Editing a nanobody against acylphosphatase

The target is acylphosphatase from Alphaproteobacteria: MSETRRVFRITVRGRVQGVGFRAFVAREAGRLALAGWARNCDDGAVEIVAAGPQGALQALVEAARRGPPAGRVDDLRAEETNEAALVERRGDLEF

The starting nanobody, numbered sequentially like the target, is: QWQLVESGGGLVQAGGSLRLSCTASGFTISNFAMGWYRQTAGNEREWVAWIAIDGIAYYADSVKGRFTISRDNAKNTVYLQMNSLKPEDTAVYYCAAVRARRGRGPNREYWGQGTPVTVSS

The predicted pose of the binder on its target:
């Protein structure tokens, strides 16, 4: 693993499914040079796993807190994890 | 054949300023996000600033308002303007260039060898 590469798991709750949230995250991640995936959870949350430099990951968290125009973020939880989360291939949308 | 070379480090009194430069050769930075990291002996490398491909900049809380990252793609160079320096900013500063690979797997990344900065009280 490279010295810059961290892995975050980000869980977002609110009006976040069906509002373009995953596509928004994919576009932001591309600008930030992050790799990962996003998925809709059965409980209504969006789960994001992203890998890259810590600064880019923090920027993705800030972007996810704002969300796309059609969404509303009521809660966001971010935690550092490891490469195993990334390769689980749970995502509906890879980036 | 690729290389990132940092310059502009040195000794400065607290409250002073320095500008670090990082110039790439062997590749162009236009498709890379760029960043600055710093490290003191015995500690993990700490993120300082990040600038996305589109030029939007991000900063660690400890430097926000004092440091400014910028890029000049025509000169293949990224800069870190460091103002209002404090003794706790003393570190070796490293430049990094990162481009994500699609999907899973490690990013393509390049590192400089570092430039030391000492801030005296």
């Amino acid at each position: 693993m490279s010295e810059t590469r961290r892995v975050f798991r980000i869980t977002v709750r609110g009006r976040v499914q069906g509002v373009g949230f995953r596509a928004f995250v994919a576009r932001e991640a591309g600008r930030l040079a992050l790799a990962g995936w996003a998925r809709n959870c059965d409980d209504g949350a969006v789960e994001i796993v992203a890998a890259g430099p810590q600064g880019a990951l923090q920027a993705l968290v800030e972007a996810a807190r704002r969300g796309p125009p059609a969404g509303r973020v009521d809660d966001l939880r971010a935690e550092e994890t490891n490469e195993a989360a990334l390769v689980e291939r749970r995502g509906d949308l890879e980036f | 054949q690729w290389q990132l070379v940092e310059s502009g480090g040195g000794l400065v009194q607290a409250g002073g300023s320095l500008r670090l430069s990082c110039t790439a050769s062997g590749f162009t930075i236009s498709n890379f996000a760029m960043g600055w990291y710093r490290q003191t002996a015995g500690n993990e490398r700490e993120w300082v600033a990040w600038i996305a491909i589109d030029g939007i900049a991000y900063y660690a809380d400890s430097v926000k308002g004092r440091f400014t990252i910028s890029r000049d793609n025509a000169k293949n160079t990224v800069y870190l303007q460091m103002n209002s320096l404090k003794p706790e900013d003393t570190a070796v500063y490293y430049c990094a260039a990162v481009r994500a690979r699609r999907g899973r797997g490690p990013n393509r990344e390049y590192w400089g060898q570092g430039t030391p900065v000492t801030v005296s009280s």

All structures and binding outcomes described here come from computation, and none has been measured.

The first candidate, P106R+R108L in the binder's CDR3, performs about as well in silico as the starting design, its parent. It exchanges a rigid proline for arginine and a nearby arginine for leucine, leaving the net charge unchanged. Neither sequence can be placed reliably on the target, so there are no contacts to compare, and the edits are dropped.

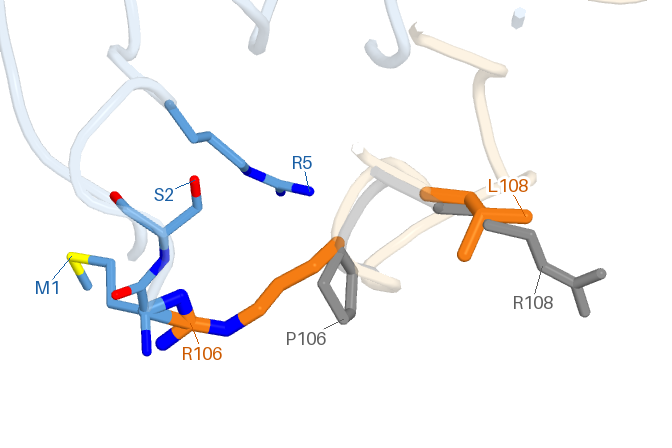
P106R+R108L near target M1, S2 and R5, with old side chains in gray, new ones in orange and target residues in blue. In every panel, a dashed line is a polar contact in that particular model; the text counts only contacts that most of the models share.

G105F, also in CDR3, is strongly favored by the calculation and becomes the parent. The binder now adopts a defined pose, with the backbone of F105 hydrogen-bonded to R5 in the target's N-terminal loop. Glycine could make that bond too, so the contact alone does not explain the gain. Phenylalanine may help by restricting a flexible loop and presenting a large nonpolar surface.

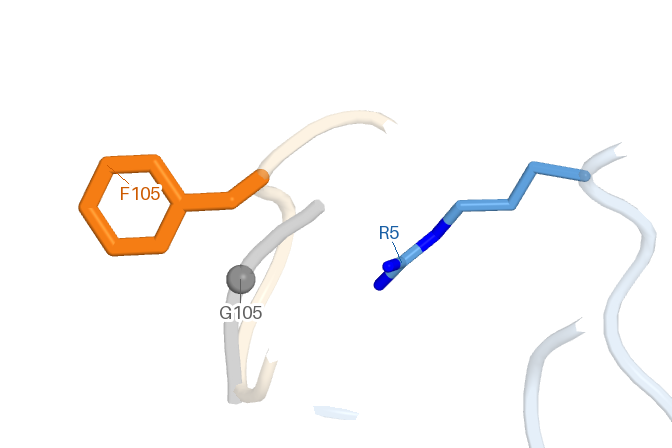
G105F beside target R5.

With R102Y+P106N in CDR3, the candidate underperforms the parent in silico. Binder R102 forms a salt bridge with target E94 and a hydrogen bond to the backbone of target F95, whereas tyrosine finds no lasting partner. Position 106 remains marginal. The pose shifts, giving binder R104 a bridge to E94 but separating binder A100 from target A33, L34 and A35. Losing the arginine is a plausible cost, though the edits are not separated.

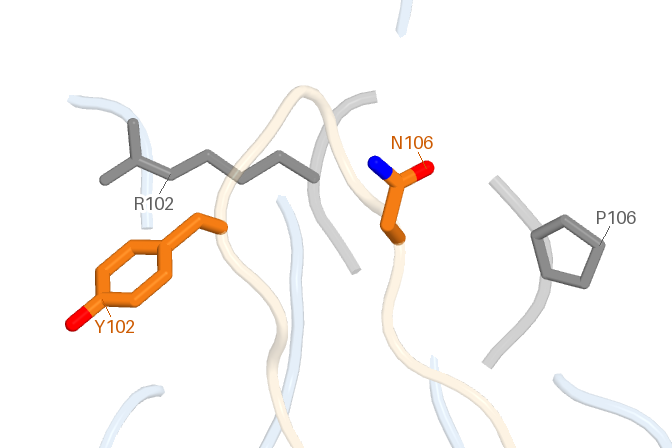
R102Y+P106N, with the old binder overlaid on the new pose and no target residue near enough to draw.

The calculation strongly disfavors the next CDR3 pair, R101E+F105Q. In the parent, both positions hydrogen-bond to target R5 through their backbones; the candidate has no dependable placement. Because those backbone groups remain available, the cause may be the reversed charge, the missing aromatic ring or both.

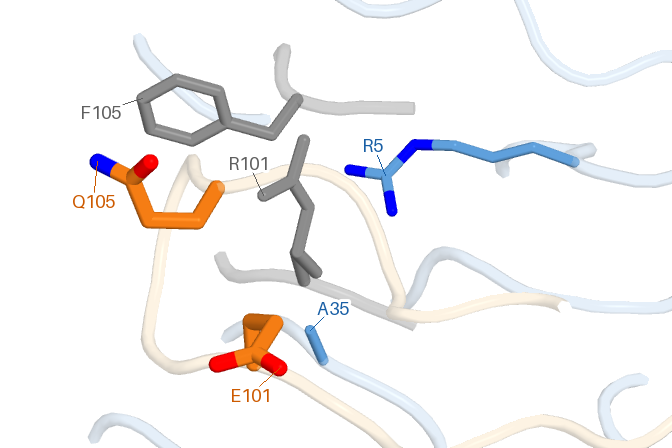
R101E+F105Q with target R5 and A35.

N107L, a single CDR3 edit, underperforms by a wide margin in silico. The parent's asparagine hydrogen-bonds to target T4 and rests against target R5. Leucine is similar in size but has no polar side-chain group, and with it the binder loses its defined pose. In this parent, the amide appears to help hold the loop in place.

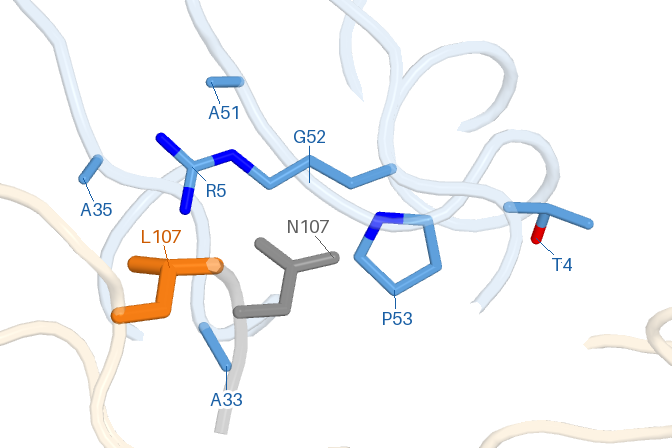
N107L among target residues including T4, R5, A33 and A51.

R101I+R104L replaces two CDR3 arginines with nonpolar residues and is heavily disfavored by the calculation. Before the edits, the backbone of binder R101 bonds to target R5, and binder R104 lies against target E83, A84 and V87. Afterwards no reliable complex emerges. Removing positive charge near an acidic stretch of the target could be responsible, but neither edit can be singled out.

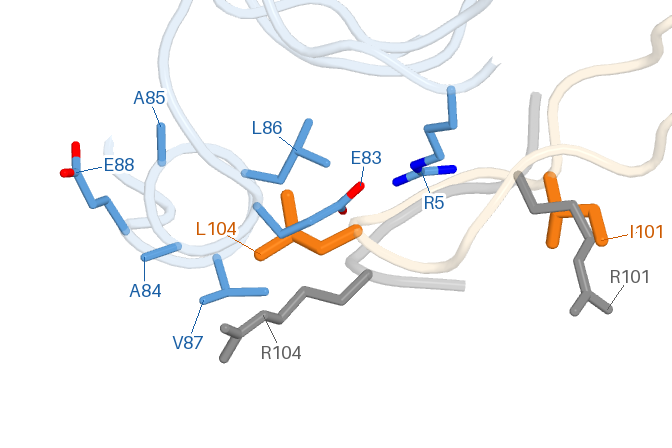
R101I+R104L overlaid on the parent's pose, near target R5 and E83 through E88.

The conservative edit R104K greatly underperforms in silico. Lysine keeps the positive charge, yet the arginine's contacts with target E83, A84 and V87 give way to an uncertain placement. Charge alone therefore seems insufficient, and the longer reach or flat guanidinium group of arginine may matter.

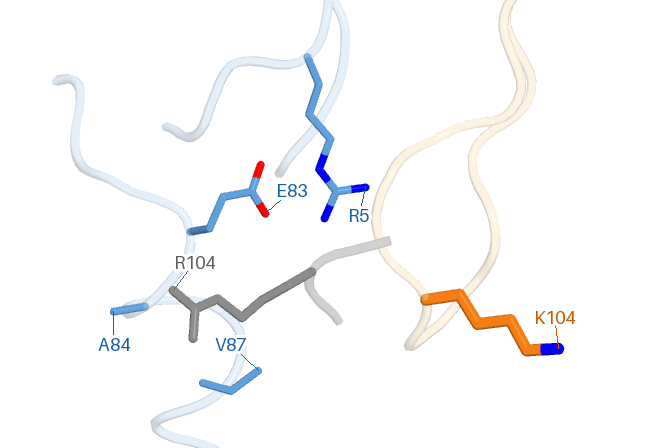
R104K superposed on the parent's pose, with target R5, E83, A84 and V87.

A100L+F105E, again in CDR3, is disfavored by the calculation. Binder A100 makes a backbone-to-backbone hydrogen bond with target A33 and fits against target L34 and A35. The larger leucine instead meets target A33 and P53, while E105 holds no steady contact. As the pose moves, framework W47 and W111 reach the target, but CDR2 residues I53 and D54 lose target R31. Either the added bulk or the exchange of a ring for a charge could drive this rearrangement.

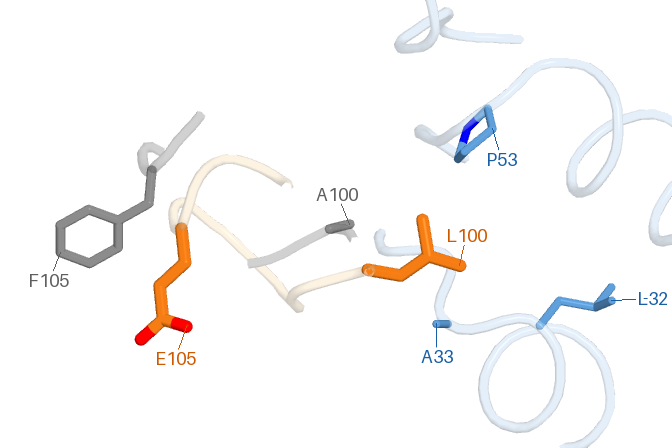
A100L+F105E with target L32, A33 and P53, the old binder overlaid on the new pose.

The candidate carrying R104T falls far below the parent in silico and has no trustworthy pose. Short, branched threonine probably cannot span the surface of target E83, A84 and V87 as arginine does. Together with the lysine result, this suggests a preference for arginine itself at this CDR3 position.

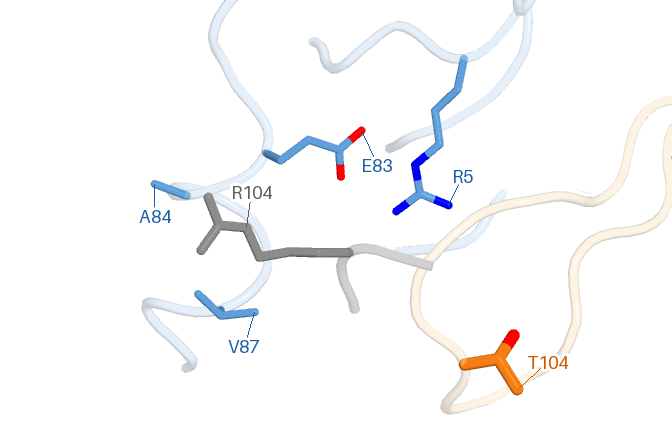
R104T placed on the parent's pose, beside target R5, E83, A84 and V87.

P106R+N107L outperforms the parent in silico, and both CDR3 edits are carried forward. Position 107 trades its contacts with target T4 and R5 for nonpolar packing against target L34 and A35, which suits leucine. The pose shifts: binder A100 loses its contacts, binder A33 and W50 engage target L32, and binder V98 meets target A33. Since N107L alone is strongly disfavored in the same parent, P106R makes the difference in this pairing. R106 only grazes target R5 and A35, so it may act through the shape of the loop.

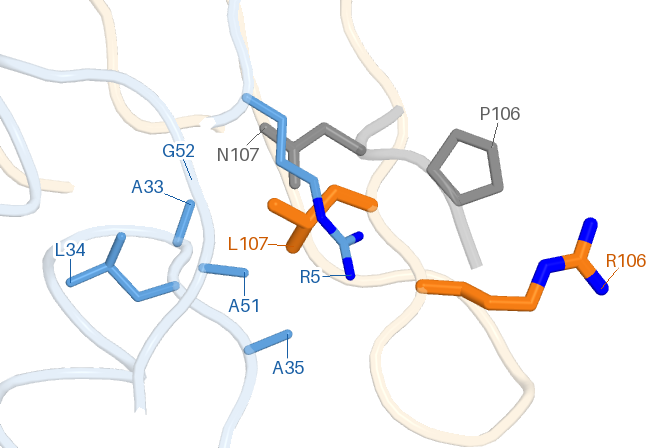
P106R+N107L near target R5, L34 and A35, with the old binder superposed on the new pose.

In CDR2, I56V leaves the calculated outcome essentially unchanged. Isoleucine has no persistent contact, whereas the smaller valine lies against R31 on a target helix. The added contact brings no evident advantage, and the parent keeps I56.

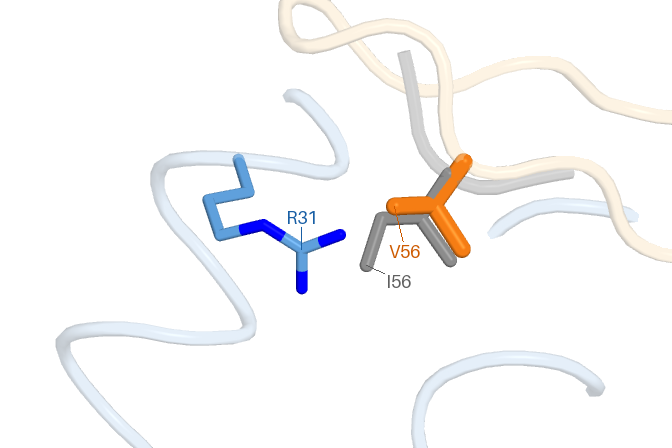
I56V next to target R31.

F105G+L107N restores two starting CDR3 residues and is strongly disfavored by the calculation. In the current parent, F105 nestles among target A35, G36, W37, L86 and E94, a surface formed mostly by strands. Glycine preserves the backbone bond to target R5 but none of this packing, while N107 exchanges leucine's contacts for a hydrogen bond to R5. Binder A100 and R102 gain contacts as W50 and V98 lose others. The missing ring is the likely cost, although this pair does not isolate it.

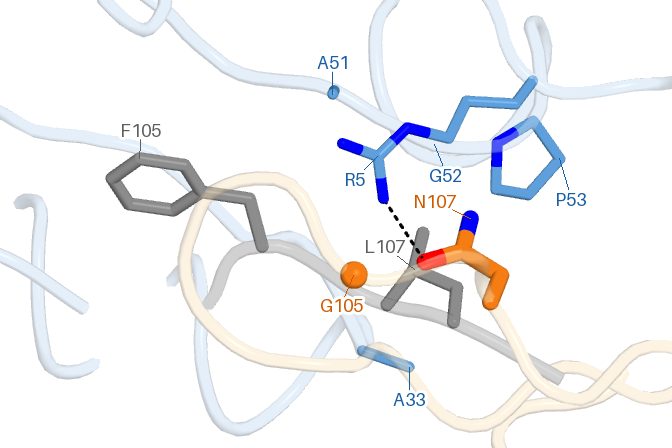
F105G+L107N with target R5, A33 and A51 through P53, the old binder laid over the new pose.

Y58V+R104E, spanning CDR2 and CDR3, underperforms severely in silico. The parent's Y58 lies against the target's helical residues L32 and A59, and its R104 now forms a salt bridge with target E94. Valine offers less surface, and glutamate would put like charges together. Either change could explain why the candidate cannot be placed reliably.

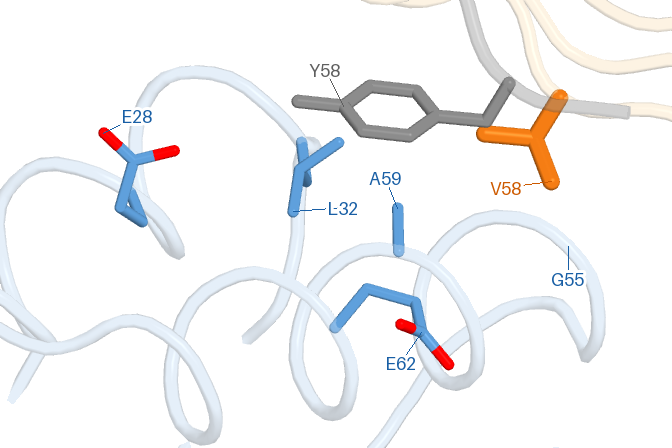
Y58V among target E28, L32, G55, A59 and E62.

The calculation also weighs F105S+L107N in CDR3 and strongly disfavors it. These edits substitute small polar groups for the ring lying by target W37 and L86 and for the leucine lying by target L34 and A35. No defined pose remains, which is consistent with the loop losing too much nonpolar contact.

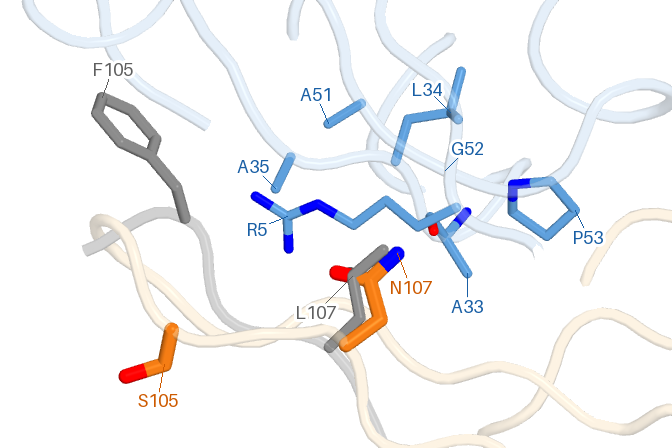
F105S+L107N overlaid on the parent's pose, near target R5, L34 and A35.

On its own, F105S greatly underperforms the parent in silico. Even with L107 retained, serine leaves the binder without a dependable placement. This isolates position 105 and supports the inference that the ring's fit against target A35, G36, W37, L86 and E94 matters beyond the backbone bond to R5.

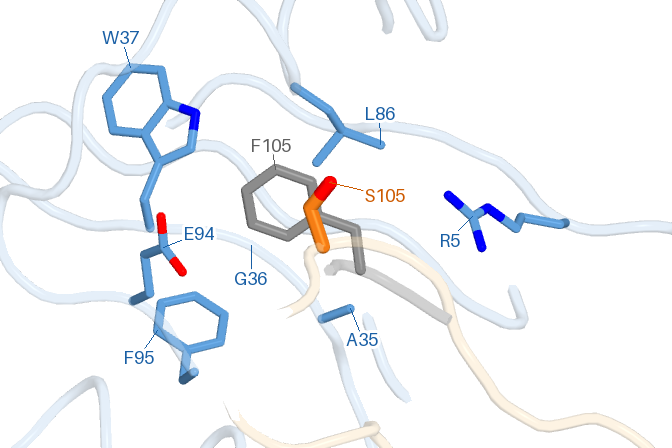
F105S with target residues including R5, G36, W37, L86 and E94.

L107N+E109S in CDR3 is favored by the calculation and becomes the parent. In place of leucine's packing, N107 hydrogen-bonds to target R5 and to the backbones of target A33 and A51. Position 109 only skims the target's N-terminus before and after, but serine removes a negative charge near target E3 and may ease repulsion. Framework Y37 gains packing and a hydrogen bond at target Q54, while binder W50 loses its bond to target L32. The gain cannot be assigned to either edit alone.

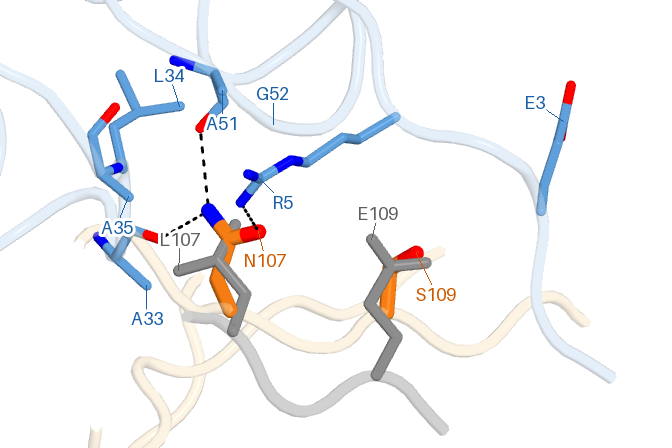
L107N+E109S near target E3, R5, A33 and A51.

With A52P+Y58F in CDR2, the candidate is heavily disfavored by the calculation. In the parent, binder A52 touches target R31, and Y58 hydrogen-bonds to target E28 while resting on target L32 and A59. Phenylalanine lacks the hydroxyl for that bond, and proline may distort the CDR2 backbone. The pose becomes uncertain, and either edit or both could be responsible.

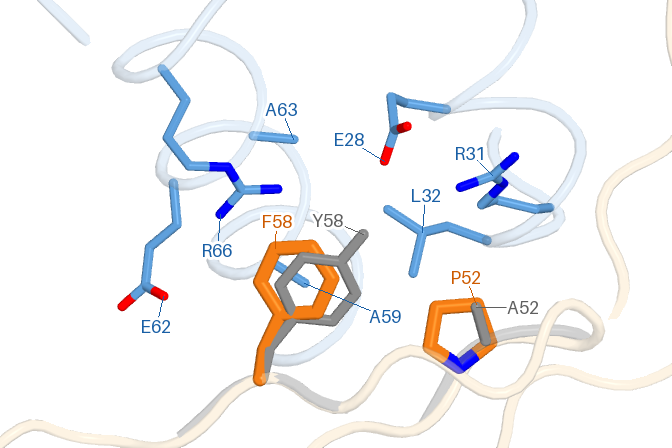
A52P+Y58F superposed on the parent's pose, with target residues including E28, R31, L32 and A59.

The best design overall carries G105F+P106R+E109S and far outperforms the start in silico: QWQLVESGGGLVQAGGSLRLSCTASGFTISNFAMGWYRQTAGNEREWVAWIAIDGIAYYADSVKGRFTISRDNAKNTVYLQMNSLKPEDTAVYYCAAVRARRGRFRNRSYWGQGTPVTVSS

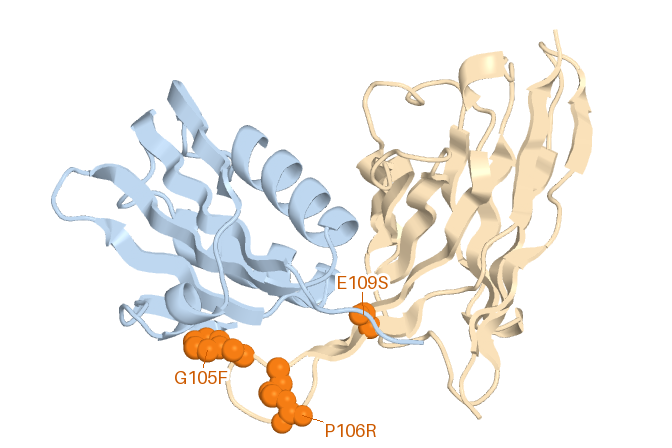
The final complex, with the target in pale blue, the binder in pale orange and side chains that differ from the start as orange spheres.

Against this target, the predictions favor a CDR3 with phenylalanine at 105, covering target G36, W37, L86 and E94, and arginine at 104, paired with target E94. Single edits support both choices. At 107, asparagine links target R5 and the backbones of target A33 and A51, while leucine is favored only alongside P106R. The best design also has arginine at 106 and a small neutral residue at 109, though neither makes much direct contact and the contribution of S109 is not isolated.

The rest of the modelled interface rests on CDR2 and the framework, with less evidence for each position. Binder A52, I53 and D54 surround target R31, supplying packing, a backbone hydrogen bond and a salt bridge. Binder Y58 offers a ring to target L32 and A59 and a hydroxyl to target E28, while the small nonpolar binder residues A33 and V98 meet target L32 and A33, respectively. The binder's aromatic Y37, W47 and W50 cover the target between P53 and Q58, and its R45 and W111 hold target E3.

The predictions argue against small or polar residues at 105 and against replacing R104, even with lysine. They also disfavor the tested pairs that enlarge A100, remove R101 or R102, alter Y58 or put proline at 52, although the individual costs are unresolved. Because neighboring CDR3 edits can reverse one another's predicted effect, each is best judged within the loop that will carry it.